The target was a DEAD/DEAH box helicase from Enterobacteriaceae.

Target sequence: MNQRRKVITYVDAICGSGKSTTLQHYIKSSLLTNSEAIPPRFLLVMPTHELCGQVREELEQRRRVKSYHVDTETEAVNLLISTLEYDFQHSVIICTHQCFIHYCYRAALETELQNLLRNFSIFVDE

Starting nanobody, numbered sequentially along the chain, as is the target: QVQLVESGGGLVQAGGSLRLSCAVSGRTVDTLIMGWFRQAPGKEREFVAGIARYADITYVADSAKGRFTISRDNAKNSVYLQMDSLKPEDTALYYCAAGTRFRRGRGTGPSDYDYWGQGTQVTVSS

Co-folded model of the target and the binder:
Amino acid sequence: MNQRRKVITYVDAICGSGKSTTLQHYIKSSLLTNSEAIPPRFLLVMPTHELCGQVREELEQRRRVKSYHVDTETEAVNLLISTLEYDFQHSVIICTHQCFIHYCYRAALETELQNLLRNFSIFVDE
Amino acid sequence: QVQLVESGGGLVQAGGSLRLSCAVSGRTVDTLIMGWFRQAPGKEREFVAGIARYADITYVADSAKGRFTISRDNAKNSVYLQMDSLKPEDTALYYCAAGTRFRRGRGTGPSDYDYWGQGTQVTVSS
Repeated sequence: MNQRRKVITYVDAICGSGKSTTLQHYIKSSLLTNSEAIPPRFLLVMPTHELCGQVREELEQRRRVKSYHVDTETEAVNLLISTLEYDFQHSVIICTHQCFIHYCYRAALETELQNLLRNFSIFVDE
Repeated sequence: QVQLVESGGGLVQAGGSLRLSCAVSGRTVDTLIMGWFRQAPGKEREFVAGIARYADITYVADSAKGRFTISRDNAKNSVYLQMDSLKPEDTALYYCAAGTRFRRGRGTGPSDYDYWGQGTQVTVSS
């Protein structure tokens, strides 16, 4: 019976600096070396839908990491909630800053949404 | 006060199909995690399929994967289980279940669900 403290990891990255590639390598290495019964899960927060899509493609094509981009203009927060709670097929969930900020506003009103984030290592790319 | 009423069970020959329905009242169905469970005589209730709140993200137990499909119709406030290629091993009492709490696990255990229907019998003859 192992419980671990969840830590939100913040990444301050300059667009085009190669820090996205380093993060993707870290994620792949963590998945490859995982010895725990529950595999690690990741939430990546990006500035734009274009960057989300680019990172998703790179993870899938170059790293063979299953990832899902919350790619919608409407009701994006509901889709993010559904994905975080119920999508066990993807190790990495990717959303925009705007989507995540709105999630956080809602989570301030619903403690269970705060608890849902505890299941993820969260990386915010500025 | 959520109420669930299953229908659509019956007797069918092996290889046949059935569609189970679960009418939900008291709450809009897309705000609930919905699941189908089944129980054969002398066995514990087992998870069959589930669908996330808000989005059409689904999970189907290995024993039913490729044969059963869960879906939601918000206009009719209902959830369905389409069962194809039925086998005698699928004979059981099928229950619709609804969860109002956010899941803290995979959502495949009966304890993850707050509300249950009365069940509808499915009998598959060889």

Nothing was tested at the bench: all structures and effects on binding are model predictions.

The first step made the mutations Y54D/Y59S in the binder's CDR2. Y54 had packed against target N78 and I81 and hydrogen-bonded to target R106, while Y59 only grazed target Y86. The variant was predicted to bind far less tightly than the starting design, which remained the running best. No reliable binding pose emerged. A short, charged aspartate would probably cover I81 poorly, though either mutation could have been responsible.

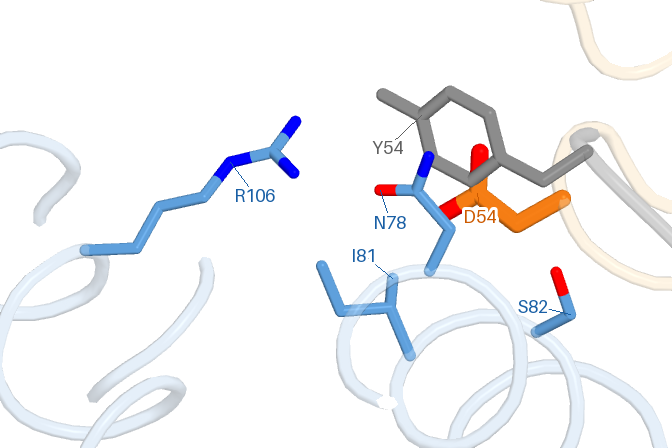
Y54D, laid onto the starting pose near target N78, I81, S82 and R106, with the old side chain gray, the new one orange and target residues blue. Each close-up shows one of several predicted models, with close polar atoms joined by dashes; the text follows the consensus of the predictions, so the two can differ.

Next came I57L, also in CDR2, where the isoleucine lay against target S82, T83 and Y86. This mutation was expected to raise affinity, and the variant became the running best. Leucine kept S82 and Y86 but let go of T83, and binder F102 lost its packing on target E85. These contacts do not explain the gain, although leucine, which branches farther from the backbone, may have fitted more comfortably.

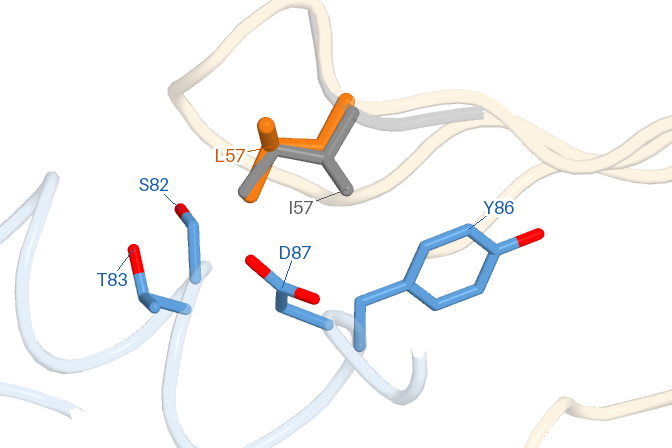
I57L beside target S82, T83, Y86 and D87.

G105S changed a CDR3 glycine that only brushed target E85 and F88. The modelled interface was far worse than that of the running best, and the mutation was dropped. The model could not place the binder with confidence. Glycine permits backbone shapes that other residues resist, so serine may have disturbed the loop as it then stood.

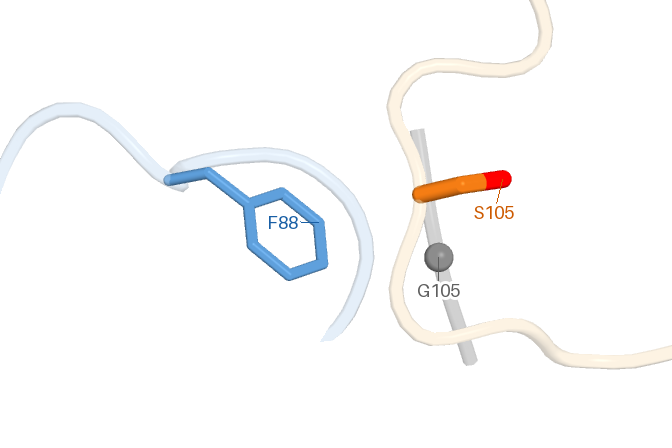
G105S near target F88.

F102Y added a hydroxyl to a CDR3 ring that packed on target I81, E110, E112 and L113, at a position whose backbone hydrogen-bonded to E112. With this mutation, the binder was predicted to be a much looser partner, so the running best stood. There was no trustworthy pose to inspect. Perhaps the loop, in this background, could not bring the hydroxyl to a hydrogen-bonding partner.

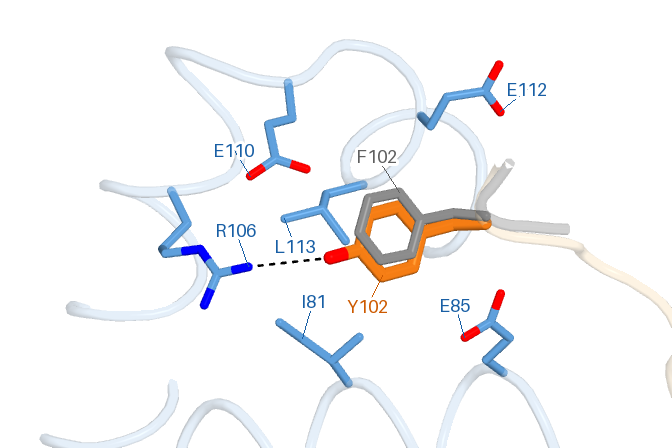
F102Y among target I81, E85, R106, E110, E112 and L113.

The following step, I33H/F102Y, paired the same tyrosine with a mutation in CDR1, where I33 rested on target E85. The complex showed severely impaired binding in the prediction, and the pair was set aside. Again the pose was uncertain. Since F102Y alone had fared similarly, this showed only that histidine did not rescue it.

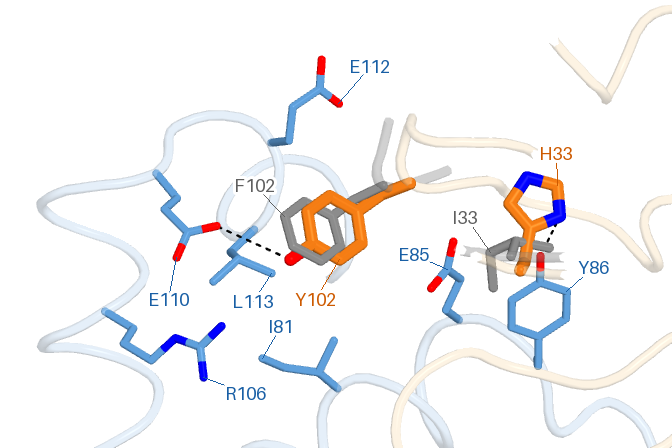
I33H/F102Y with target I81, E85, Y86, R106, E110, E112 and L113.

I51V shortened a CDR2 residue whose backbone hydrogen-bonded to target Y86. When modelled, it appeared to impair binding, and isoleucine was retained. The backbone bond survived, and binder F102 even regained its packing on target E85, so the contacts give no reason for the decline. The missing methyl group may have helped support CDR2 from within the nanobody.

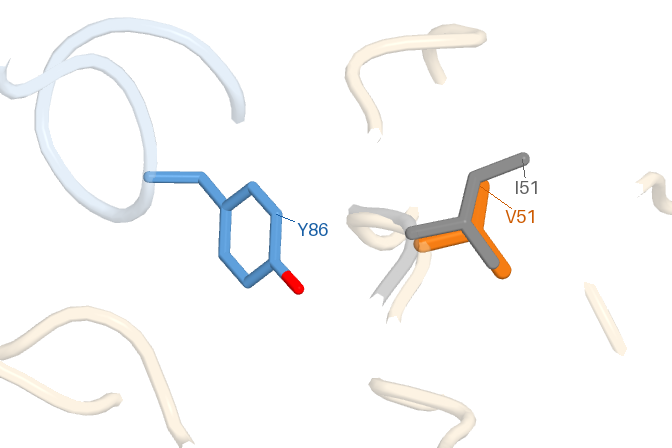
I51V next to target Y86.

G50A/R103T altered two residues that bound through their backbones, G50 in CDR2 to target Y86 and R103 in CDR3 to target E85. The variant was computed to bind far more weakly than the running best and was discarded. It yielded no dependable pose. Threonine branches close to the backbone and might have distorted CDR3, but its effect could not be separated from alanine's.

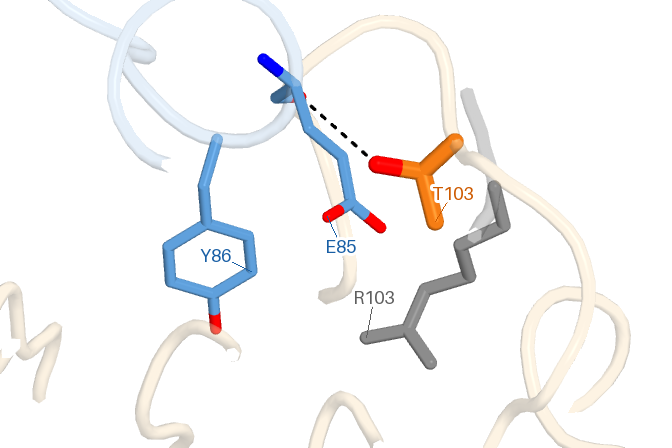
R103T with target E85 and Y86.

F102Y/G105S combined two CDR3 mutations already tried singly, replacing the ring on target I81, E110, E112 and L113 and the glycine close to target E85 and F88. Together they were expected to increase affinity, and both entered the running best. Y102 kept its packing on I81, E112 and L113 and its backbone bond to E112, while reaching target L116 and hydrogen-bonding to E110. S105 formed a backbone-to-backbone hydrogen bond with E85. Each mutation alone had been strongly unfavorable, so the two plausibly stabilized a loop arrangement that neither could hold by itself.

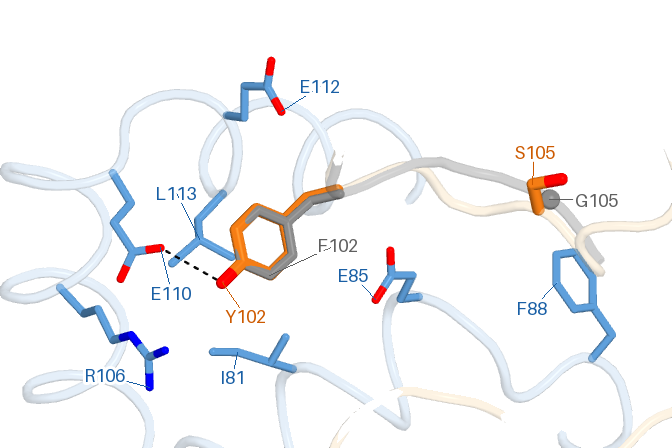
F102Y/G105S with target I81, E85, F88, R106, E110, E112 and L113.

In Y59F/R106W, binder Y59 had been in light contact with target Y86, and the binder's own R106, in CDR3, had packed on target F88 and made a backbone hydrogen bond to Y86. The predicted interface was much poorer than that of the running best, which stayed in place. No convincing pose was found. A rigid indole may have fitted badly where flexible arginine lay, though the lost hydroxyl at position 59 could also have mattered.

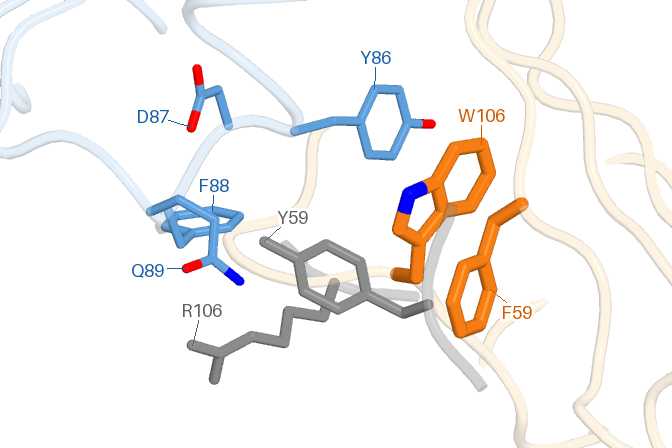
Y59F/R106W beside target Y86, D87, F88 and Q89.

I33V/G50S followed. Binder I33 by now only skimmed target E85, and G50 held target Y86 through its backbone. The model made this variant a tighter partner, and it took over as the running best. S50 kept the backbone bond and added a second hydrogen bond to Y86, while V33 lightly touched E85 and Y86. Elsewhere, binder R53, R101 and R106 gained packing on target E85, E112 and Y86 respectively, and Y102 left L116. The extra bond to Y86 is an appealing explanation, but neither mutation was tried alone.

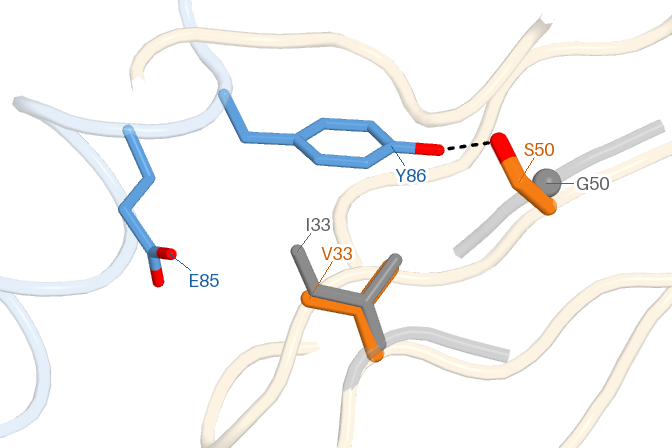
I33V/G50S with target E85 and Y86.

S50Y/L57S replaced that doubly hydrogen-bonded serine and the binder leucine lying on target S82 and Y86. Predicted binding fell sharply, and neither mutation was kept. The binder had no well-defined pose. Tyrosine may have been too large for position 50, and serine at 57 offered little nonpolar surface to the ring of Y86; either could have accounted for the result.

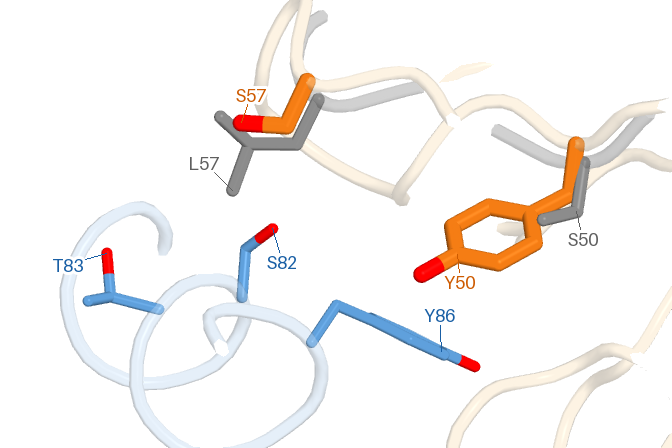
S50Y/L57S near target S82, T83 and Y86.

G107P put proline at a CDR3 position with no lasting target contact. In the model it appeared to weaken binding greatly, so glycine stayed. Proline packed on target Y86 and binder Y102 returned to L116, but Y102 lost its backbone bond to E112, and binder R53 and R101 lost their packing on E85 and E112. Proline restricts the backbone, which probably shifted the loop at a cost greater than the new contacts were worth.

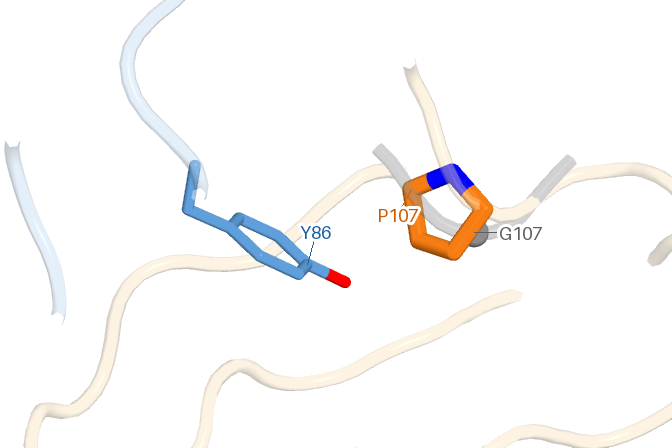
G107P beside target Y86.

L57R/G107P joined that proline, again replacing the noncontacting glycine, to a mutation of the leucine on target S82 and Y86. The complex was predicted to be far less tight than the running best, and the pair was rejected. R57 hydrogen-bonded to target S82 and T83, packed on T83, Y86 and D87, and formed a salt bridge with D87. Yet the Y102 backbone bond and R53 packing vanished again, and binder R104 left target N119. Proline probably dominated, leaving the value of arginine unknown.

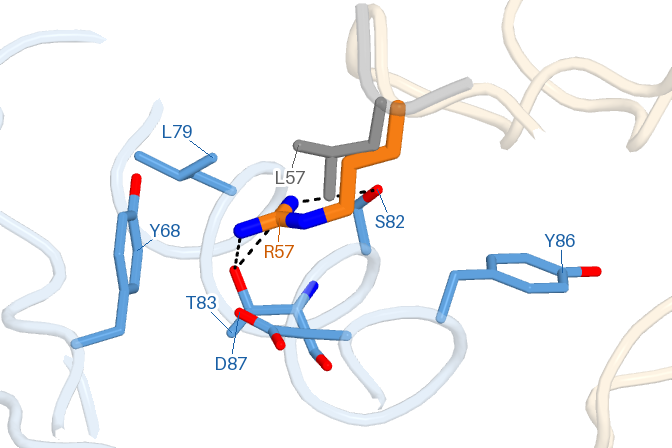
L57R with target Y68, L79, S82, T83, Y86 and D87.

G99N/G107P changed two CDR3 glycines, neither in steady contact with the target. These mutations were expected to lower affinity greatly and were not carried forward. N99 found no lasting partner, P107 again lay on target Y86, and binder Y59 gained hydrogen bonds to the backbone of target Y86 and F88. The Y102 backbone bond and R53 packing were lost once more, along with binder R103's backbone bond to E85. The recurring losses pointed to proline as the likely cause.

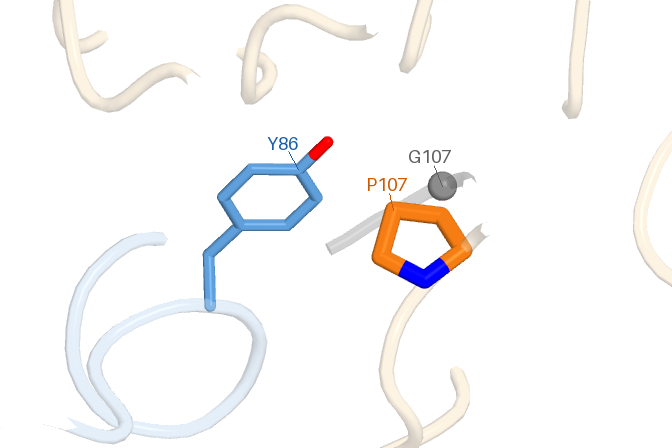
G107P next to target Y86.

Y54M replaced the CDR2 tyrosine that packed on target N78 and I81 and hydrogen-bonded to target R106. The computed interface was far worse than that of the running best, and tyrosine remained. The pose could not be determined with confidence. Methionine is hydrophobic but has neither a ring nor a hydroxyl. Taken with the earlier aspartate variant, this suggested that the site favors a flat side chain with a polar tip.

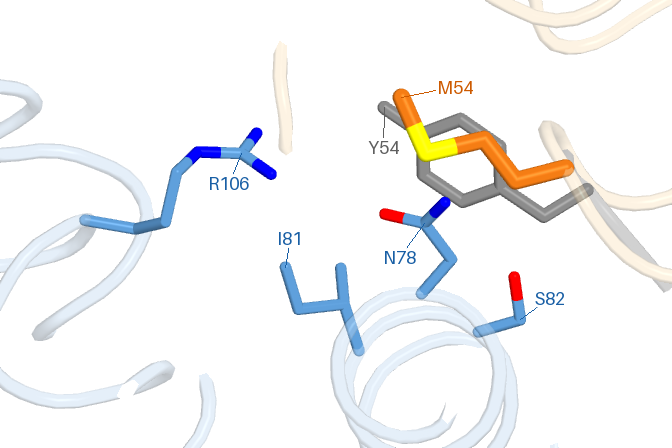
Y54M among target N78, I81, S82 and R106.

Y59K/R106G changed two binder residues that now both packed on target Y86, with R106 also lying on F88 and bonding to Y86 through its backbone. The variant was predicted to be a far looser partner and was abandoned. It produced no credible pose. Losing a ring and an entire arginine side chain probably uncovered much of this aromatic patch, though the two effects were not separated.

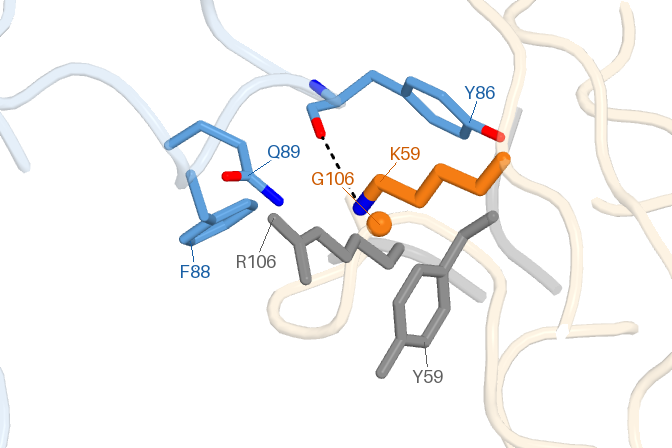
Y59K/R106G with target Y86, F88 and Q89.

T58I/Y102R altered a CDR2 threonine at the fringe of target Y86 and the CDR3 tyrosine that packed on target I81, E110, E112 and L113 and hydrogen-bonded to target R106, E110 and E112. Modelled binding was heavily impaired, and the running best was unchanged. I58 made no steady contact. R102 kept E112 and L113 and formed a salt bridge with E110, but left I81 and brought its positive charge close to target R106. Binder Y54 lost its contacts with I81 and R106, and R103 its backbone bond to E85, although Y59 gained a bond to Y86. Repulsion and lost packing plausibly outweighed the salt bridge, but T58I may have contributed.

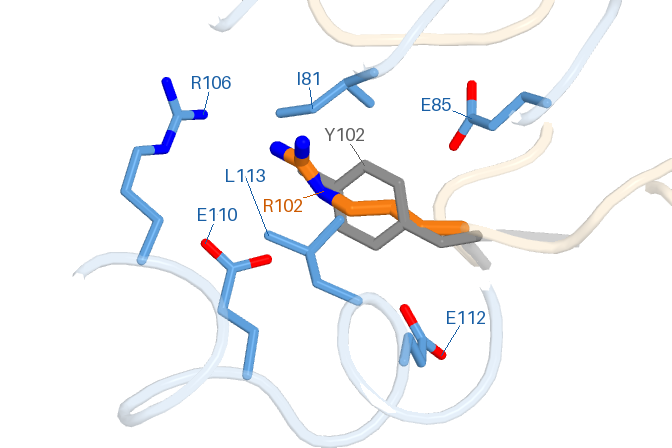
Y102R among target I81, E85, R106, E110, E112 and L113.

The best design overall carried I33V/G50S/I57L/F102Y/G105S. It was predicted to bind far better than the starting nanobody, with moderate confidence in the modelled interface.

Final sequence: QVQLVESGGGLVQAGGSLRLSCAVSGRTVDTLVMGWFRQAPGKEREFVASIARYADLTYVADSAKGRFTISRDNAKNSVYLQMDSLKPEDTALYYCAAGTRYRRSRGTGPSDYDYWGQGTQVTVSS

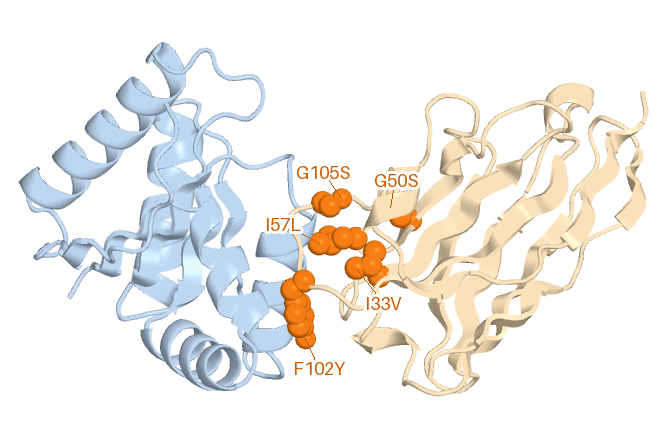
The final complex, with the target pale blue, the binder pale orange and side chains that differ from the start shown as orange spheres.

The predictions favor a binder that surrounds target Y86, with a small hydrogen-bonding serine at 50, isoleucine at 51, leucine at 57 and packing from A52, Y59 and binder R106. Neighboring target E85 takes a salt bridge from binder R53 and backbone bonds from R103 and S105. Binder R104, never varied, covers target F88, N119 and F120, although it lies near the like charge of target R41.

Around target I81, the predictions favor rings with polar tips: binder Y54, reaching target R106, and Y102, reaching both R106 and E110 while packing on E112 and L113. Tyrosine at 102 was favored only alongside serine at 105, so the two belong together. The models argue against proline at 107 and against giving up the tyrosine at 54. Less firmly, because these came in pairs, they discourage bulk at 50, positive charge at 102 and replacing the binder's Y59 and R106. New contacts did not make up for disturbing the way CDR3 sat on the target.